Editing a nanobody against the UPF0250 protein DKW60_18310

The surface this nanobody covers is mostly beta strand, with part of a helix alongside. It belongs to DKW60_18310, a UPF0250 protein from Pseudomonadota, and mixes aromatic and aliphatic side chains with charged ones.

The target sequence: MSEEQESLIDFPCDFMIKAMGKTDSDFHQNVVEIGHRHDPKFDVTRIVARESKNGTYTSLSVTVYAESKPHLDKIYQDLFDNEHVLWAL

The starting nanobody: QVQLVESGGGSVQAGGSLRLSCAASGYTSSIKQMAWFRQAPGKGDERVAVIDIADGRTNYADSVKGRFTISQDNAKNTVYLQMNSLKPEDTALYYCASAQFDSYGEPEMNWGQGTQVTVSS

In silico complex, binder last:
């Protein structure tokens, strides 16, 4: 019996979260602030932005240095709590 | 593609309970997260709860923590929202949403039609 390779995470690691929000909002700025809160070396090179086809939504690929599962969970909760972050995958 | 159908809404007095269901059909194996949103009259949308389908991780809005519980039944492709200790402020159209990746790896969303919840004092 073998298990398929799953999303088992070896901490610590760089972990990529995909967030989505409205383009014409404080979404990008709020995600940057959350990144800095959780990773003191976080900077703009850790974010890659892409707009949806019609430009209404922006997708941010955000790489954070996650030290543990509880740390990553806190980052996800902060993203969830932010009114401008629609999804954090 | 994914289709979402909500049920379980209705009218209840303050302090009561309701359980909402959201049944997913279609290409459901691609779904990564499901969430409940609500829209009260004259207000913007509020995300109430989210569940990660793979690992069961949940998040809740502060306004509902301790009162609402999101859960899943993967065998039925269904998520639930158990709503306890309801308040008149919980009156809203409740709808579910799913997030998945399309064939290019971009996040994609689907929305249900919604089910009305009315809480009277």
């Amino acid at each position: 019996m073998s298990e398929e390779q799953e999303s088992l995470i070896d901490f610590p690691c760089d972990f990529m979260i995909k967030a989505m929000g409205k383009t014409d909002s404080d979404f990008h700025q709020n995600v940057v602030e959350i990144g800095h809160r959780h990773d003191p070396k976080f900077d703009v090179t850790r974010i890659v932005a892409r707009e949806s086809k019609n430009g209404t939504y922006t997708s941010l690929s955000v790489t954070v240095y996650a030290e543990s599962k509880p740390h990553l969970d806190k980052i996800y909760q902060d993203l969830f709590d932010n009114e401008h972050v629609l999804w954090a995958l | 593609q994914v289709q979402l159908v909500e049920s379980g809404g209705g009218s209840v007095q303050a302090g009561g309970s309701l359980r909402l269901s959201c049944a997913a059909s279609g290409y459901t194996s691609s779904i990564k997260q499901m969430a409940w949103f609500r829209q009260a009259p004259g207000k913007g949308d509020e995300r109430v709860a989210v569940i990660d389908i793979a690992d069961g991780r949940t998040n809740y809005a502060d306004s509902v923590k301790g009162r609402f519980t999101i859960s899943q039944d993967n065998a039925k492709n269904t998520v639930y929202l158990q709503m306890n200790s309801l308040k008149p402020e919980d009156t809203a159209l409740y709808y579910c949403a799913s997030a998945q990746f399309d064939s290019y790896g971009e996040p994609e969303m689907n929305w249900g039609q919604g089910t009305q919840v009315t809480v009277s004092s």

At the outset, binder residues Q33, A35, A97 and A99 gather around the target's W87. The binder's CDR2 meets the helix at F80, its framework residue R47 hydrogen bonds to the target backbone, and its CDR3 reaches target residues K18, M20 and R50.

Each round edits the best design so far, called the reference. The structures and binding effects described here may be plausible, but all are computed and none is measured.

Round 1 makes the edit M109Q in CDR3, and the variant is predicted to perform better than the starting design. Methionine rests against the target's M20 and W87. Glutamine keeps the M20 contact and hydrogen bonds to W87, which suggests that this tryptophan welcomes a polar partner. The binder also shifts, bringing its F37 onto target L86 and W87. This variant becomes the reference.

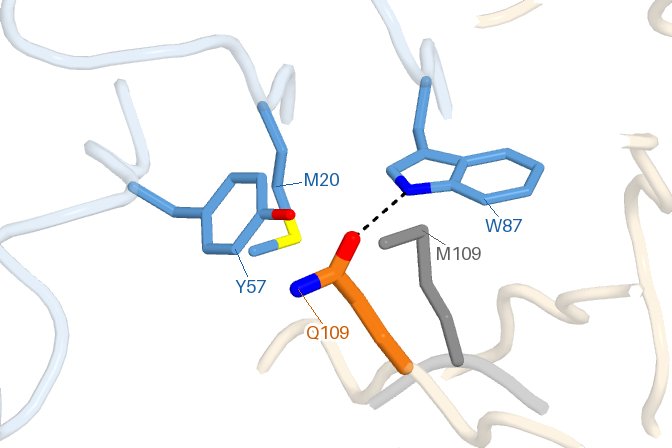
M109Q beside target M20, Y57 and W87, with the old side chain in gray, the new one in orange and target residues in blue. Here and below, any dashes link polar atoms that lie close in one sampled model; the discussion ignores those that don't recur across predictions.

Round 2 combines R57Y in CDR2 with S103Y and P107I in CDR3, and predicted affinity improves. Proline at 107 touches the target's K18 and M20, while isoleucine also reaches A19, W87 and L89, plausibly filling a greasy patch more completely. Tyrosine at 57 keeps arginine's hydrogen bond to target Q77 and its contact with F80, and position 103 has no steady partner before or after. The credit cannot be divided, and all three edits carry forward.

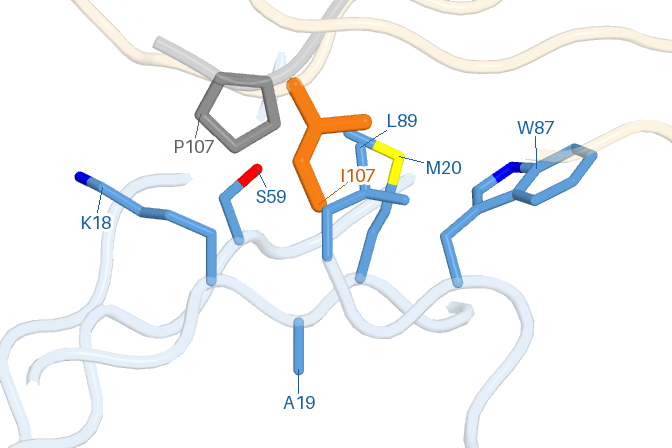
P107I among target K18, A19, M20, S59, W87 and L89.

With G105S and Q109F in round 3, the modelled binder grips the target far worse. Phenylalanine still lies against target M20 and W87, but cannot make glutamine's hydrogen bond. The binder shifts, and its Q33 trades a hydrogen bond to the target's A88 backbone for one to W87. Serine, like glycine, only grazes target K18, though either CDR3 edit could be responsible.

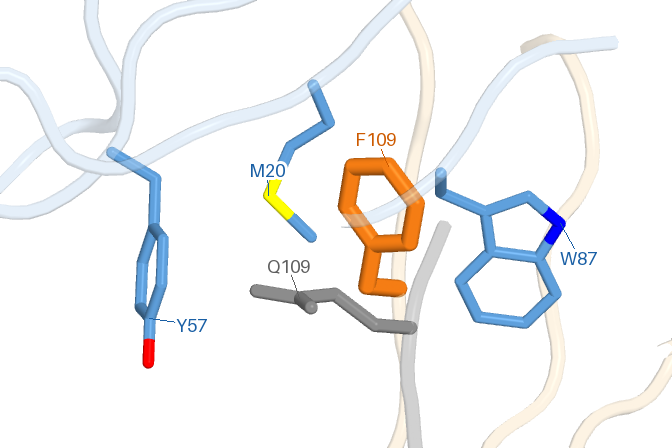
Q109F beside target M20, Y57 and W87.

Round 4 checks A99G and G105D in silico, and the pair looks like a downgrade. Without alanine's methyl group, position 99 all but loses the target's W87. Position 105 gains a backbone hydrogen bond to target K18, but the lost packing, or the replacement of a flexible loop glycine, may outweigh it.

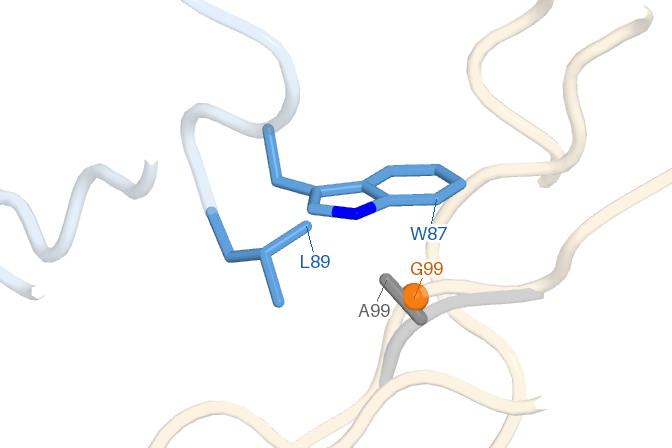
A99G near target W87 and L89.

In round 5, the variant carrying D52E, S98W and I107P is predicted to perform far worse than the reference. The binder moves, and proline touches target M20 and S59 while giving up K18, A19, W87 and L89. That fits a preference for isoleucine at 107. Positions 52 and 98 hardly engage the target in either form, although a bulky tryptophan could disturb the nanobody itself.

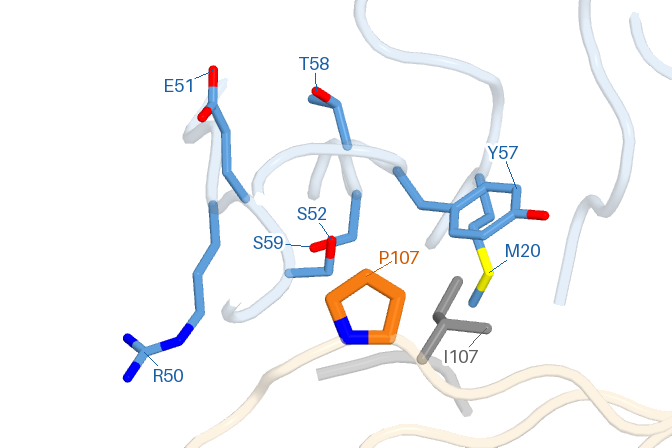
I107P, with the old binder laid onto the new pose, near target M20, R50, Y57 and S59.

Round 6 pairs Y57D with I107S, and computed affinity falls sharply. Aspartate loses tyrosine's hold on Q77 and F80 in the target helix. Serine hydrogen bonds to target S59 but abandons isoleucine's broad packing, probably a poor exchange on such a nonpolar patch.

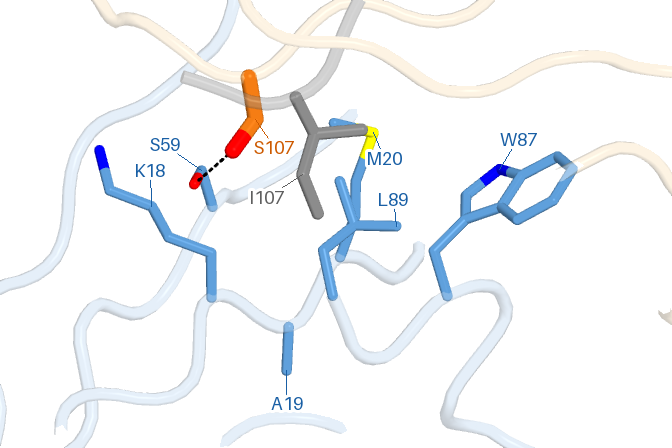
I107S among target K18, A19, M20, S59, W87 and L89.

With Y57K and I107V in round 7, the binder is expected to grip about as well as the reference. Valine keeps all of isoleucine's partners except target A19, so a smaller branched side chain seems adequate. Lysine still touches target F80 but drops the hydrogen bond to Q77. Neither edit is kept.

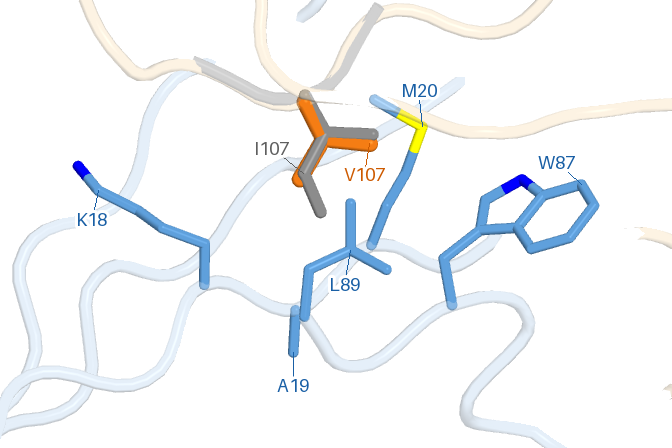
I107V among target K18, A19, M20, W87 and L89.

Round 8 tries K32P, V50M and Y57V, which together look like a wash in silico. Proline in CDR1 loses lysine's contact with target L89, methionine takes over valine's contact with target F80, and position 57 lets go of the helix. The contacts at 32 and 57 appear dispensable, unless methionine is compensating. The round 2 design remains the reference.

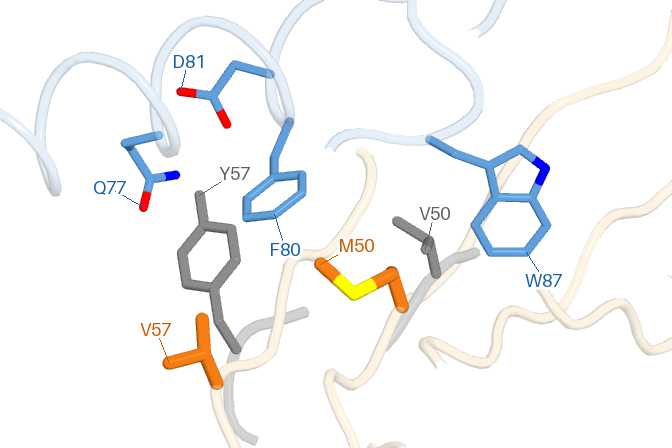
Y57V and V50M near target Q77, F80, D81 and W87.

Round 9 introduces K32F, A35Y and A99Q, and this variant is predicted to perform far worse. No reliable bound arrangement emerges, so there are no new contacts to read. In the reference, both alanines sit against the target's W87, and larger side chains may simply not fit there.

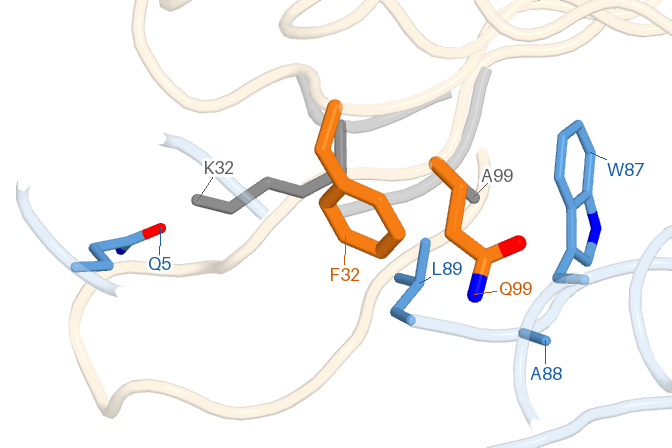
K32F and A99Q, with the variant laid onto the earlier design's pose, near target Q5, W87, A88 and L89.

Round 10 makes T28V in CDR1, and predicted affinity is retained. Swapping a hydroxyl for a methyl seems to matter little at a position where neither residue has a lasting contact with the target. The edit is set aside.

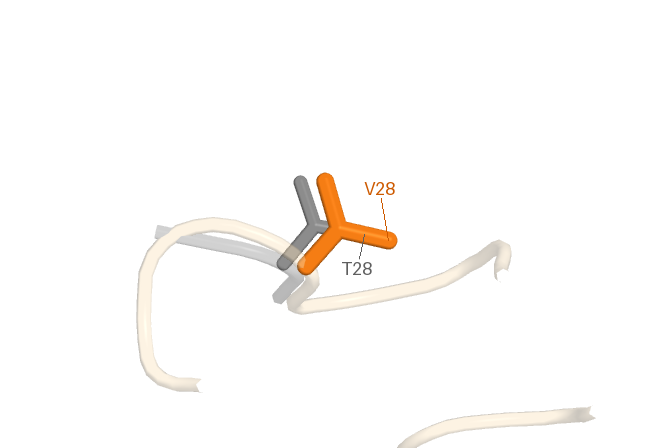
T28V, with no target residue close enough to be drawn.

With Y57S and E106W in round 11, the modelled binder grips the target better. Glutamate at 106 forms salt bridges with target K18 and R50. Tryptophan gives these up and spreads across the strands, covering target V48, R50, S59, L60 and S61. Both charged residues find other partners, as binder D102 pairs with R50 and binder G105 makes a backbone hydrogen bond to K18. Since serine at 57 leaves the helix, the broad tryptophan ring is the likelier source of the gain, though it is not tested alone. Both edits enter the reference.

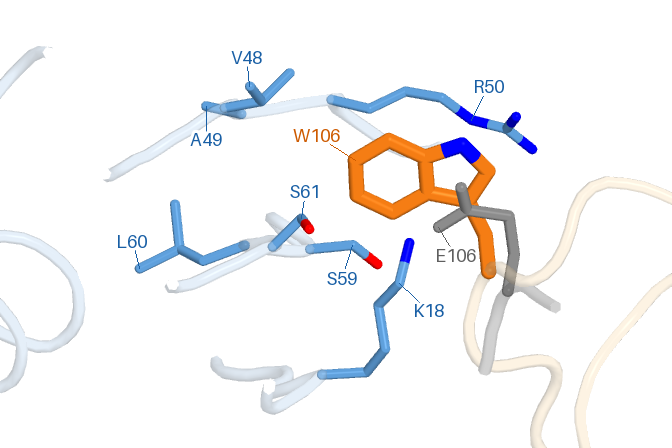
E106W beside target K18, V48, R50, S59, L60 and S61.

Round 12 checks A99V, W106E and Q109M in silico, and the set looks like a large downgrade. Glutamate keeps only target R50 from tryptophan's footprint, and binder D102 loses its salt bridge. Methionine preserves glutamine's packing but not its hydrogen bond to target W87. Valine adds a contact with target L89, yet its own effect is hidden among the two reversions.

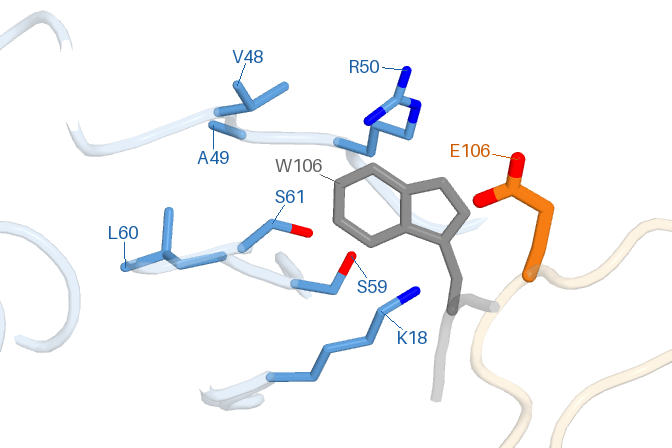
W106E beside target K18, V48, R50, S59, L60 and S61.

In round 13, the G105H variant is predicted to perform far worse than the reference. The backbone hydrogen bond to target K18 survives, but the salt bridges from binder D45 to target K22 and from binder D102 to target R50 disappear, and binder F37 leaves target W87. Glycine may allow a loop shape that side chains disturb, which would also fit the results with serine and aspartate.

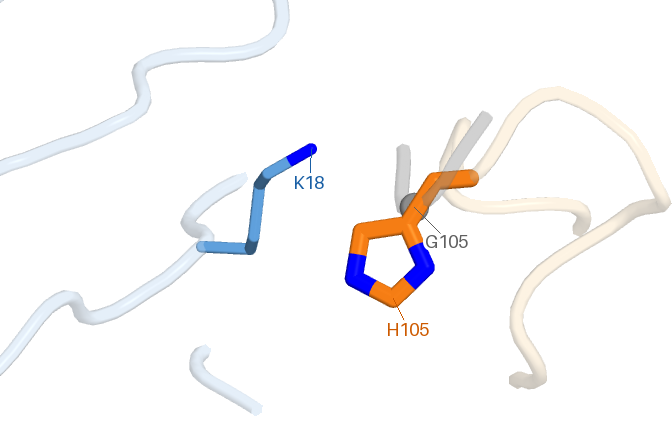
G105H beside target K18.

Round 14 makes A99K, and computed affinity drops steeply. The variant has no dependable pose, so contacts cannot explain the loss. A long, charged side chain probably finds no room where alanine's methyl meets the target's W87.

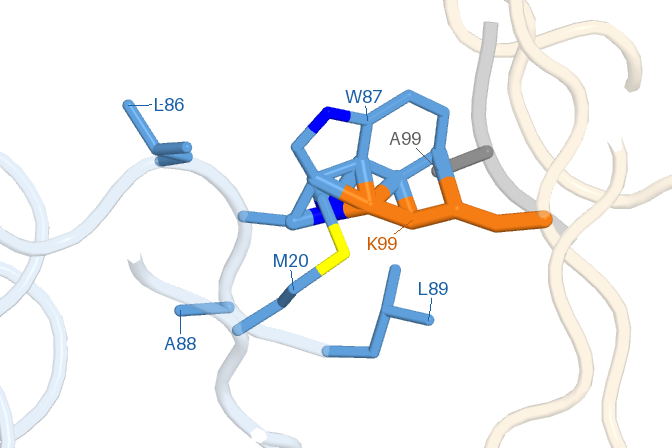
A99K near target M20, L86, W87, A88 and L89.

With A97G in round 15, the predicted grip is about the same. Glycine at this CDR3 position only brushes the target's W87, but binder W111 now leans on that ring and may make up for the missing methyl. The reference stays as it is.

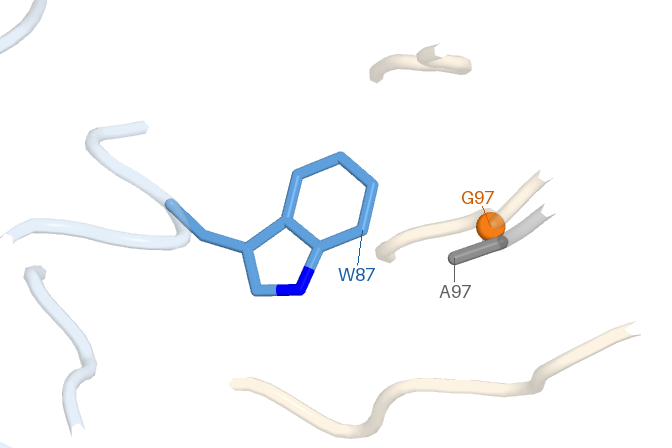
A97G beside target W87.

Round 16 tests F101L and I107M in silico, and they look like a downgrade. Leucine keeps phenylalanine's contacts with target K18 and L89, while methionine keeps isoleucine's partners and adds a backbone hydrogen bond to target S59. Next door, binder W106 gains target A49 but loses L60 and S61. A poorer fit is possible, though the contacts give no clear explanation.

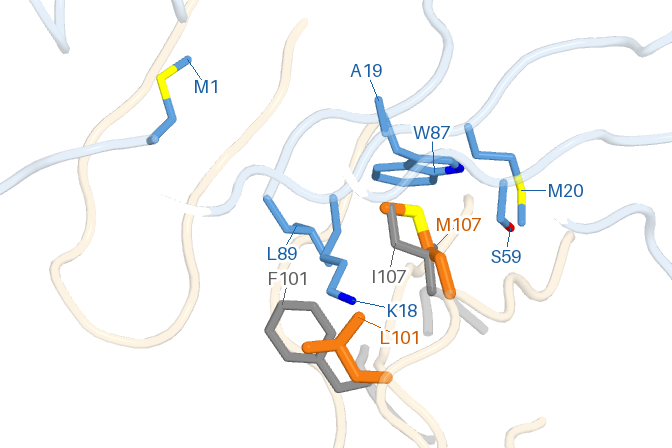
I107M and F101L among target K18, A19, M20, S59, W87 and L89.

The best design overall comes from round 11 and differs from the start by R57S, S103Y, E106W, P107I and M109Q. It is predicted to bind far better than the starting nanobody, with a confidently modelled interface.

Its sequence: QVQLVESGGGSVQAGGSLRLSCAASGYTSSIKQMAWFRQAPGKGDERVAVIDIADGSTNYADSVKGRFTISQDNAKNTVYLQMNSLKPEDTALYYCASAQFDYYGWIEQNWGQGTQVTVSS

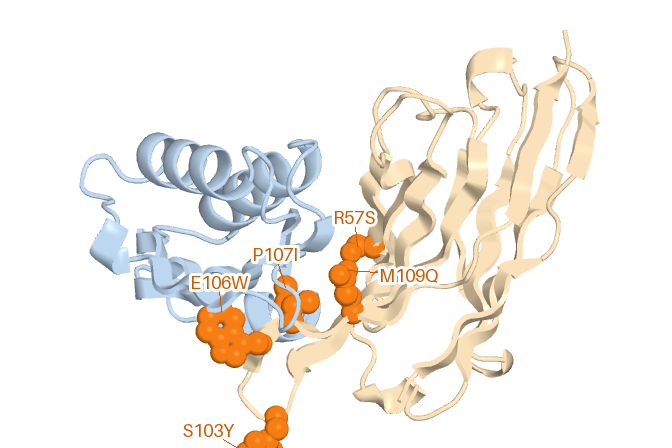
The final complex, with the target in pale blue, the binder in pale orange and side chains that differ from the start as orange spheres.

The predictions favor a binder whose CDR3 fits closely over the target's strands. That means a broad aromatic side chain at 106 for the surface around target R50, a branched hydrophobic one such as isoleucine or valine at 107 for target M20, W87 and L89, and glutamine at 109 to hydrogen bond to target W87. Binder Q33, R47 and F101 add supporting contacts, and binder D45 and D102 pair with target K22 and R50. Binder position 57 accepts varied side chains.

They also favor keeping glycine at 105, alanine at 99 and, less certainly, alanine at 35. The edits to avoid are those that crowd these small positions, put proline or serine at 107, or remove the hydrogen bond at 109.